Researcher: An isoleucine sits exposed between a leucine and an aspartate at the start of a helix in our target, a sequence from a two-component hybrid sensor and regulator of Oceanicaulis. Facing it is an 80-residue minibinder with two helices.

The target: MTSLIIEDSLIDASLITSALEARGYGDLKVFERAEDALDYIRSDAAKPDFCLVDSRLPGMSGSDFIKLVKKCGKMDGVPCISLSTSNLKDEIRIALEAGADGYFVKPSDLEEYERVIARIIEAHLSA

The starting binder: DDEEDRAAEAEFFPLMAEFRRVYLRFRRVRAAARRTGSEELAREVKRLKREKDAMEVAARKLERRVFELREERRRRRAAQ

A model of the two together, with the target as the first chain:
Amino acid sequence: MTSLIIEDSLIDASLITSALEARGYGDLKVFERAEDALDYIRSDAAKPDFCLVDSRLPGMSGSDFIKLVKKCGKMDGVPCISLSTSNLKDEIRIALEAGADGYFVKPSDLEEYERVIARIIEAHLSA
Amino acid sequence: DDEEDRAAEAEFFPLMAEFRRVYLRFRRVRAAARRTGSEELAREVKRLKREKDAMEVAARKLERRVFELREERRRRRAAQ
């Protein structure tokens, strides 16, 4: 099944997808804007396995996206994980209150992306 | 304006493609170095790391510039 990556930075998207592919998650769809991901979810497309959502996006925020997705019955049981540059307490709280199943901070070092993705998989995704 | 935006994007996308290629090679060579213990491959890993880190810095700078130019254009249009 397809998994969704909502990320406006092509650099970060490439790092995220590469780390996921290395771990056996190769059916990935990347959206630069949450609005487009929401349109995809509302289409005839199959239920995704999970969503990784950047909290900082142009237009619709990651937290607003998660809030809307969690009201969509098609997305019942689909993990929605926030991945953000921010470790601020209020931003974490907002994402979790919106319904995020987890919150992870984007690392400053490329090699750490692999470890962060591994932690997301272990905590929230089935092998 | 639009010409400056196009120039920045024209520079960014090829650099991004090259960065991805070097990054994937870095990962493959690192895996081989770990598997074999080869000192030659370990030296190559260090070289690739320096190359990809430099490309990442340049790519992120261009990406921020592209974003800033697009936001400036969007703001100007909203003011009309």
């Amino acid at each position: 099944m397809t998994s969704l990556i909502i990320e406006d930075s092509l650099i970060d998207a490439s790092l995220i997808t590469s780390a996921l592919e290395a771990r056996g998650y190769g059916d990935l769809k990347v959206f630069e804007r949450a609005e487009d991901a929401l349109d995809y979810i509302r289409s005839d497309a199959a239920k995704p396995d999970f969503c990784l959502v950047d909290s900082r996006l142009p237009g619709m925020s990651g937290s607003d996206f998660i809030k809307l997705v969690k009201k969509c019955g098609k997305m019942d049981g689909v993990p929605c994980i926030s991945l953000s540059t921010s470790n601020l307490k209020d931003e974490i709280r907002i994402a979790l209150e919106a319904g995020a199943d987890g919150y992870f901070v984007k690392p400053s070092d490329l090699e750490e992306y692999e470890r962060v993705i591994a932690r997301i998989i272990e905590a929230h995704l089935s092998a | 304006d639009d010409e400056e935006d196009r120039a920045a994007e024209a520079e960014f996308f090829p650099l991004m493609a090259e960065f991805r290629r070097v990054y994937l090679r870095f990962r493959r060579v690192r895996a081989a170095a770990r598997r074999t213990g080869s000192e030659e491959l370990a030296r190559e890993v260090k070289r690739l790391k320096r190359e990809k880190d430099a490309m990442e810095v340049a790519a992120r700078k261009l990406e921020r510039r592209v974003f800033e130019l697009r936001e400036e254009r969007r703001r100007r249009r909203a003011a009309q």

Modeller: Every structure here is computed, and every effect rests on a prediction about the interface rather than on a measurement.

Researcher: Are the binder mutations F13H, Y23K and R60F together expected to increase affinity?

Modeller: No, a decrease is expected. In the starting baseline, F13 and Y23 on helix 1 rest against target L10 and L15 respectively, while R60 on helix 2 covers target I11 and pairs with target D12. The mutant cannot be placed reliably, so lost nonpolar contact and charge pairing are only plausible causes.

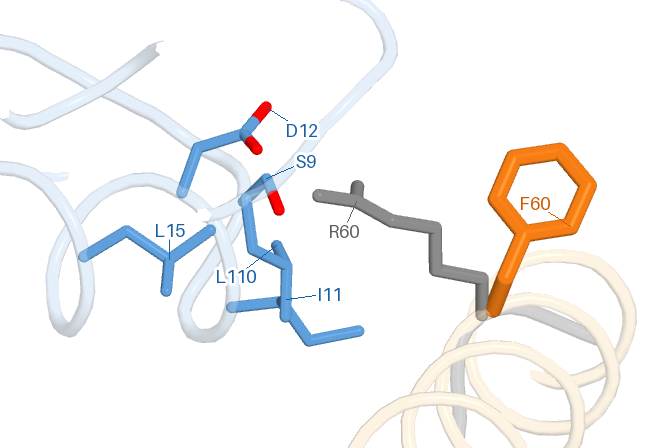
R60F overlaid on the earlier pose near target I11 and D12, with the old side chain gray, the new one orange and target residues blue. The close-ups each come from a single predicted structure, whose polar contacts are dashed; the text counts only contacts that most of the models share.

Researcher: What is the impact of R27K on binding strength?

Modeller: Predicted binding strength decreases. R27 on helix 1 forms a salt bridge with target E114. Lysine keeps the charge with less reach, but its placement is uncertain, leaving the drop unexplained.

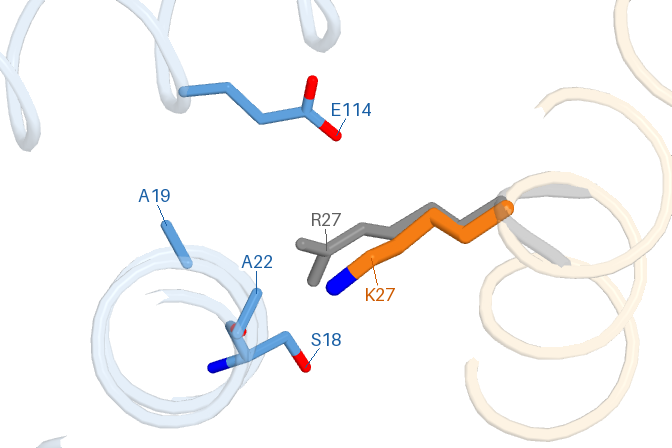
R27K overlaid on the earlier pose near target S18 and E114.

Researcher: Should D53P be considered a downgrade?

Modeller: No, it is predicted to be essentially a lateral move, and the baseline stays. Neither residue at this helix 2 position keeps contact with the target. Proline usually disrupts helices, though no cost shows here.

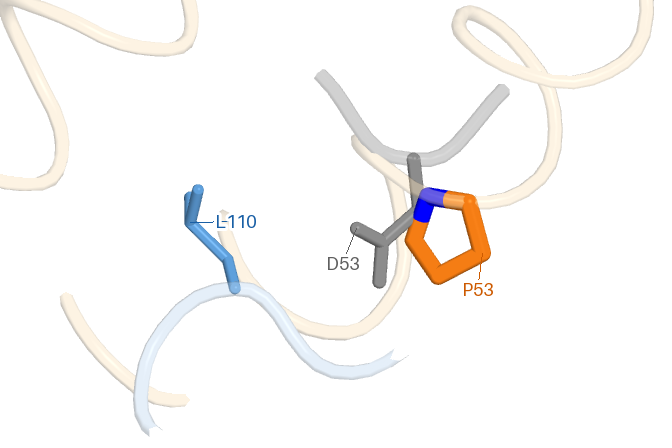
D53P with target L110.

Researcher: Is the mutant with F19M, R20D and E63W a gain or a loss?

Modeller: Seemingly a loss, by prediction. On helix 1, F19 touches target L110 and R20 hydrogen-bonds to target S14. On helix 2, E63 hydrogen-bonds to target S9 and the backbone of target L10, a role tryptophan is unlikely to fill. The mutant has no dependable pose, and no single mutation can be blamed.

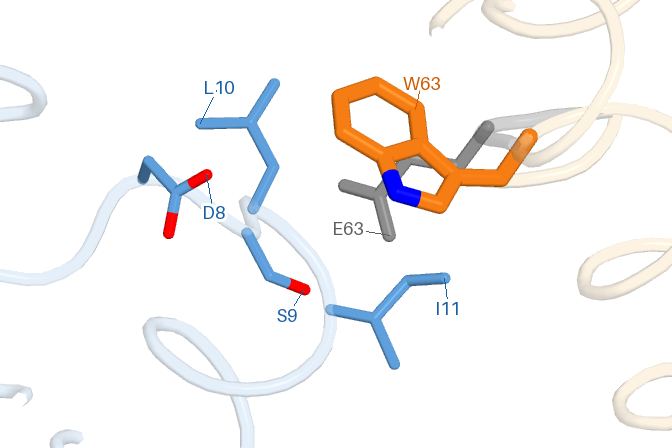
E63W overlaid on the earlier pose near target S9, L10 and I11.

Researcher: Is M16L expected to increase affinity?

Modeller: Yes, a large increase is expected, and this mutant becomes the baseline. Both side chains reach from helix 1 to target L10 and I11, but the less flexible leucine may fit that nonpolar patch better. Elsewhere, binder Y23 gains a hydrogen bond to target S18, binder F26 shifts from target E111 to L110, and binder F13 and F19 lose contacts.

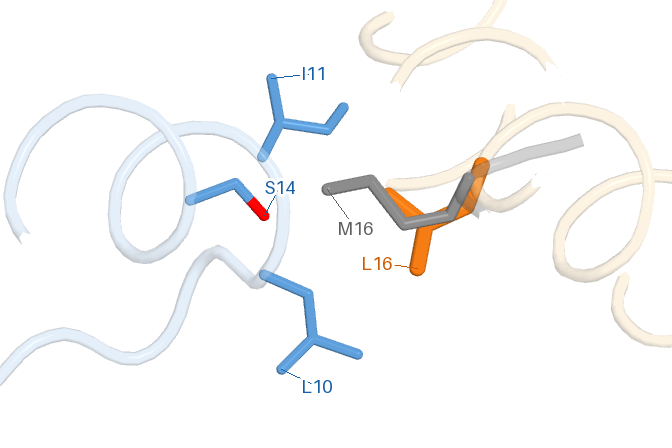
M16L with target L10, I11 and S14.

Researcher: How do F12D, E56K and E63D affect binding strength?

Modeller: Predicted strength falls sharply, and the binder sits differently. Position 12 on helix 1 loses a glancing contact with target I11, while K56 on helix 2 settles against target L110. The shorter D63 still bonds to target S9, but loses the bond to the target's L10 backbone and lies near target D12, where repulsion may contribute.

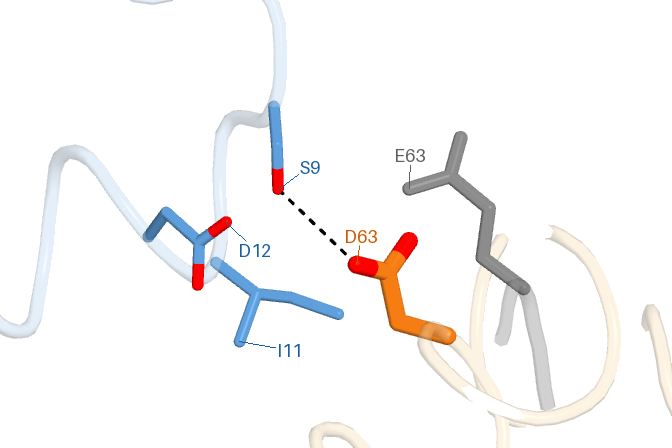
E63D near target S9, I11 and D12, with the old binder overlaid on the new pose.

Researcher: Is R20M a downgrade from the baseline?

Modeller: No, a predicted upgrade, and it is carried forward. Methionine lies against target S14 in place of arginine's hydrogen bond. Binder F12 and F13 gain contact with target L10, and binder F19 with target L110, while binder Y23 leaves target S18 and binder F26 leaves target L110. Better nonpolar packing along helix 1 may outweigh those losses.

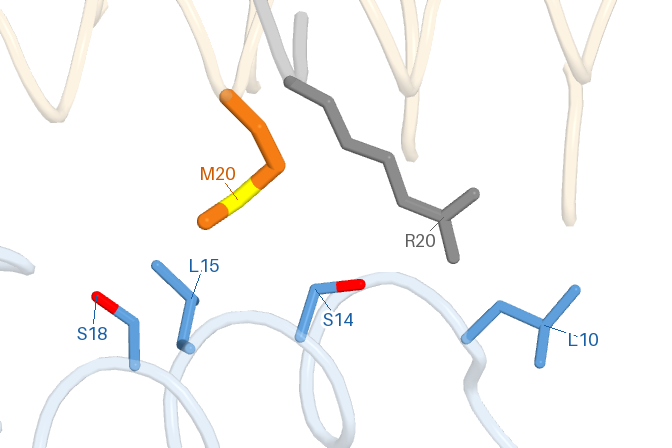
R20M with target L10, S14, L15 and S18.

Researcher: Do D5L, K49R and R74A amount to a gain or a loss?

Modeller: A predicted gain, so all three join the baseline. Position 49 on helix 2 keeps its salt bridge to target E111, positions 5 and 74 make no lasting target contact, and binder Y23 loses a hydrogen bond to the target's L110 backbone. These contacts do not explain the improvement.

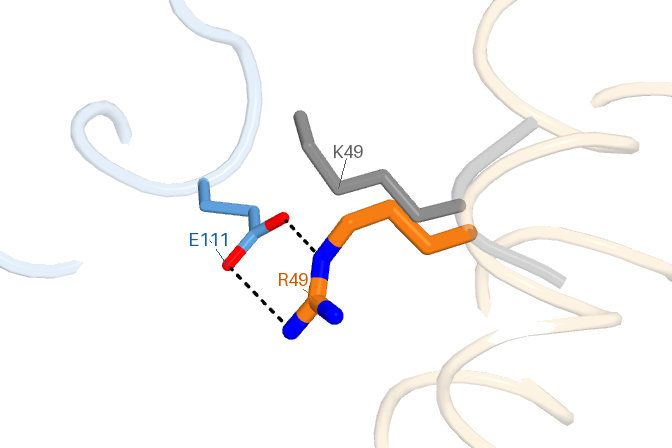
K49R with target E111.

Researcher: Should we expect higher affinity from F12L, R49Y and E63M?

Modeller: No, a large decrease is expected, with no trustworthy pose. F12 covers target L10 and I11, R49 pairs with target E111, and E63 bonds to target S9 and L10. Shrinking the first and removing both charges could weaken several parts of the interface at once.

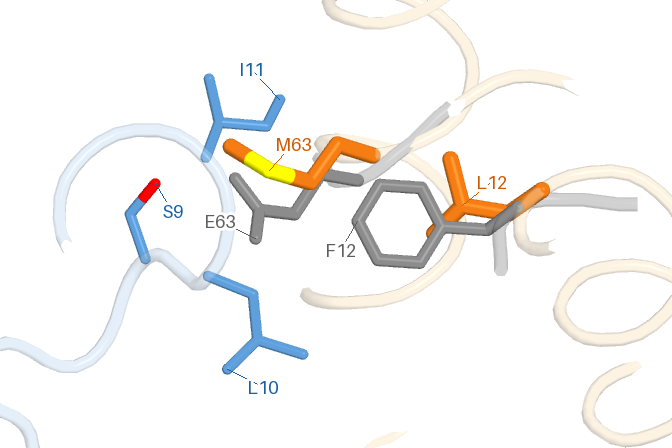
E63M and F12L overlaid on the earlier pose near target S9, L10 and I11.

Researcher: Identify the impact of L16I, E63I and F67H.

Modeller: Modelled binding strength drops steeply, and the new contacts are uncertain. Isoleucine branches closer to the backbone than L16 and may fit target L10 and I11 less well. It also cannot supply the side-chain hydrogen bonds of E63. F67 on helix 2 only grazes target D8 and S9 in the baseline.

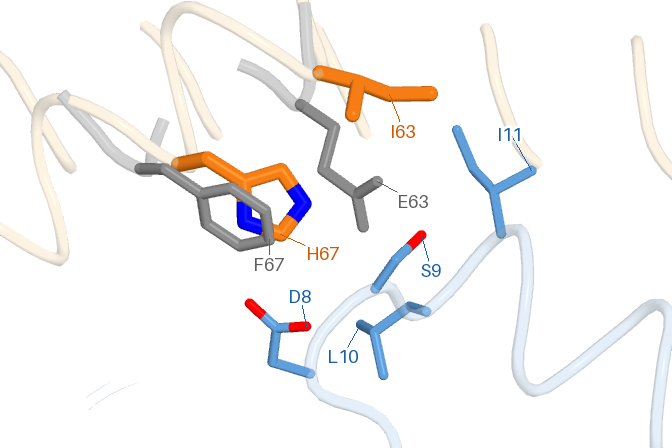
E63I and F67H overlaid on the earlier pose near target D8, S9, L10 and I11.

Researcher: Does combining R27K, A31G and K52R count as a downgrade?

Modeller: No, the prediction is about level, so the baseline stands. K27 preserves arginine's bonds to target S18 and E114, R52 on helix 2 preserves the bridge to target E111, and position 31 stays off the interface. Binder R30 loses its bridge to target E114. Since R27K alone sets the starting design back, tolerance of lysine seems to depend on the surrounding sequence.

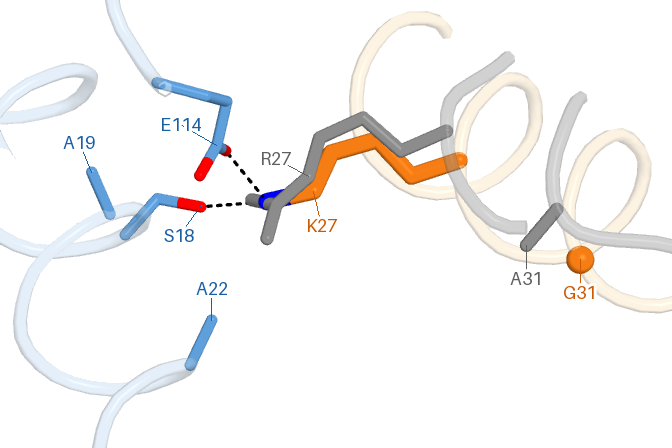
R27K and A31G with target S18, A22 and E114.

Researcher: Are E18A, Y23K and A42K a gain or a loss?

Modeller: A heavy predicted loss, without a reliable pose. Binder E18 and A42 have no consistent target partner, whereas Y23 lies against target L15 and L110 and hydrogen-bonds to target E114. Losing that ring is the likeliest cause, though it is not isolated.

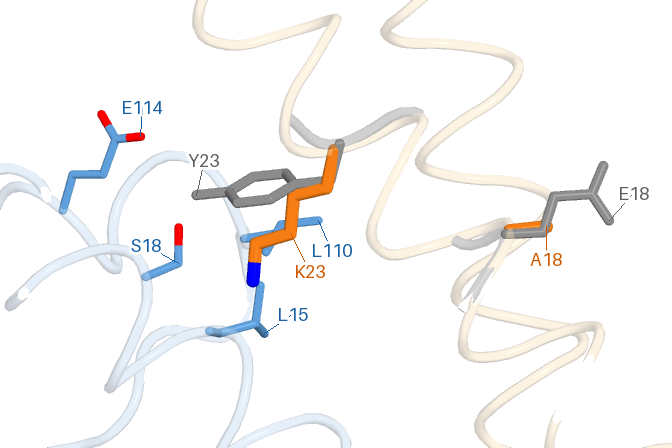
Y23K and E18A overlaid on the earlier pose near target L15, L110 and E114.

Researcher: Are L16Y, Y23K and R27A expected to raise affinity?

Modeller: No, a large fall is expected. Tyrosine may crowd target L10 and I11, lysine removes the ring beside target L15 and L110, and alanine cannot replace arginine's bonds to target S18 and E114. These remain inferences because the mutant's position is unresolved.

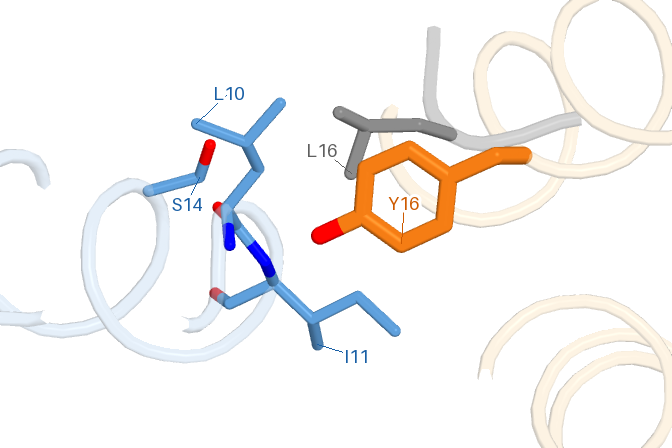
L16Y overlaid on the earlier pose near target L10, I11 and S14.

Researcher: What do F12Y, L24H and R30G do to binding strength?

Modeller: Computed strength decreases. All three sit on helix 1. Y12 only brushes target L10 and I11, where phenylalanine packs, and G30 gives up salt bridges to target E111 and E114. Either could matter, while position 24 skims target S18 both before and after.

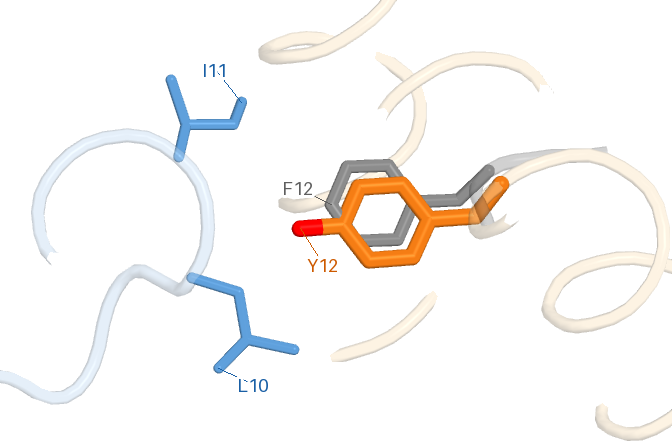
F12Y with target L10 and I11.

Researcher: Is the mutant with F19I, R27H and R49L a downgrade?

Modeller: Yes, a large predicted downgrade. I19 loses phenylalanine's contact with target L15 and L110. H27 hydrogen-bonds to target S18 and E114, and L49 touches target L110 and E111, but neither retains its salt bridge. Binder K52 also loses its bridge to target E111, suggesting that this acidic patch is left poorly matched.

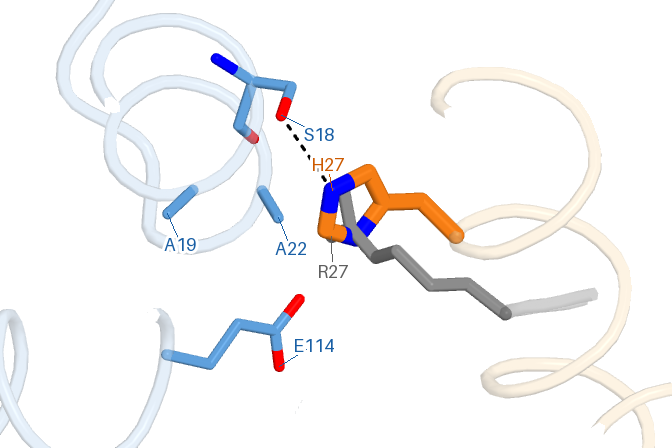
R27H with target S18, A22 and E114.

Researcher: Is M20A a gain or a loss?

Modeller: Seemingly a large loss in predicted binding. The binder adopts another pose, with alanine touching target I11 instead of target S14. A methyl group is probably too small to fill methionine's place.

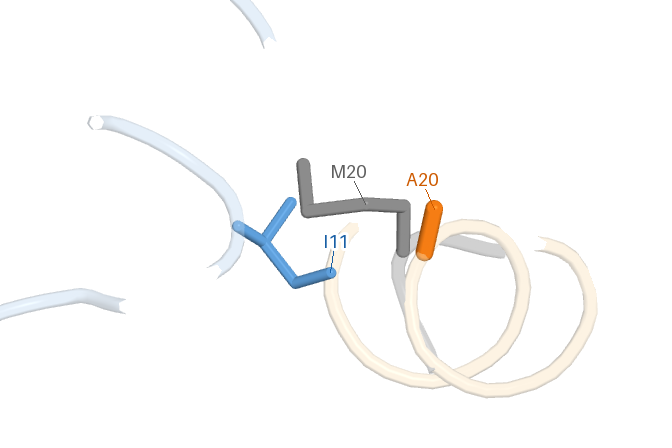
M20A near target I11, with the old binder overlaid on the new pose.

Researcher: Is M20E expected to increase affinity?

Modeller: No, a decrease is expected. Glutamate keeps contact with target S14 and adds a hydrogen bond to it, while binder R27 moves its bond with target S18 to that residue's backbone. As with arginine here, a hydrogen bond may not repay the cost of partly burying a charge.

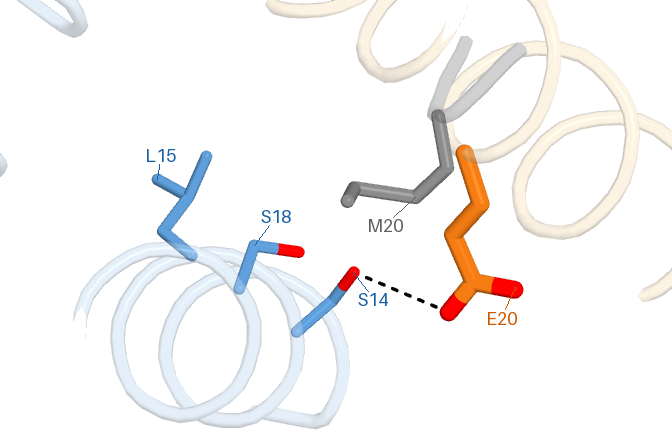
M20E with target S14, L15 and S18.

Researcher: What is the impact of R27A, K52S and R60F?

Modeller: Predicted binding strength decreases greatly. The salt bridges to target E114, E111 and D12 made by these positions all disappear, although F60 still rests on target I11. The combined loss of charge pairing is the probable reason.

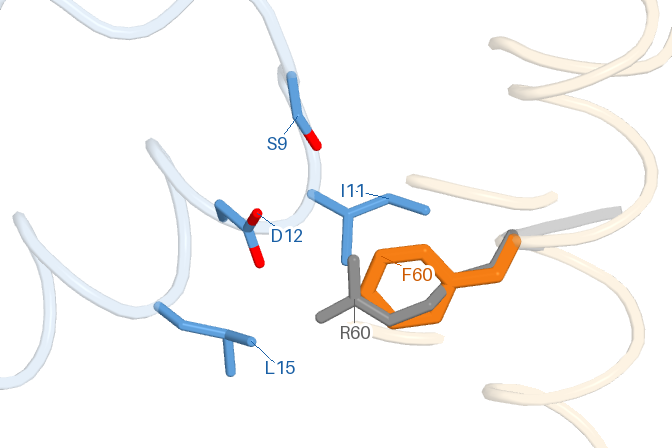
R60F with target S9, I11, D12 and L15.

Researcher: Which design ranks best overall?

Modeller: The baseline carrying D5L, M16L, R20M, K49R and R74A. It ranks far above the start, and its interface is predicted with confidence.

Its sequence: DDEELRAAEAEFFPLLAEFMRVYLRFRRVRAAARRTGSEELAREVKRLRREKDAMEVAARKLERRVFELREERARRRAAQ

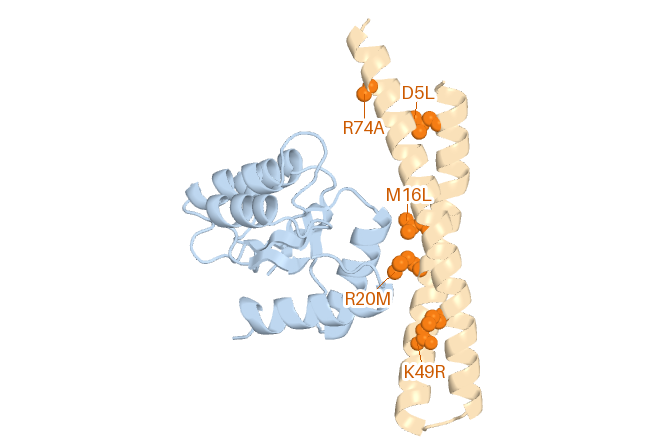
The whole final complex, with the target pale blue, the binder pale orange and side chains that differ from the start as orange spheres.

Researcher: What does this target want from a binder?

Modeller: The predictions favor a nonpolar centre with polar and charged partners around it. The clearest evidence, from single mutations, supports leucine at binder position 16 against target L10 and I11, and a long, uncharged methionine at position 20 over target S14. Combined mutants suggest keeping aromatic F12 by target L10 and I11, and F19 and Y23 by target L15 and L110.

Around that centre, they favor positive side chains at binder positions 27, 30, 49 and 52 facing target E111 and E114, arginine at 60 facing target D12, and glutamate at 63 reaching target S9 and the L10 backbone. Most of that evidence also comes from grouped mutations. They argue against alanine or the charged residues tried at binder position 20, against replacing Y23 with lysine or giving up E63, and against stripping positive charge from beside the target's acidic residues.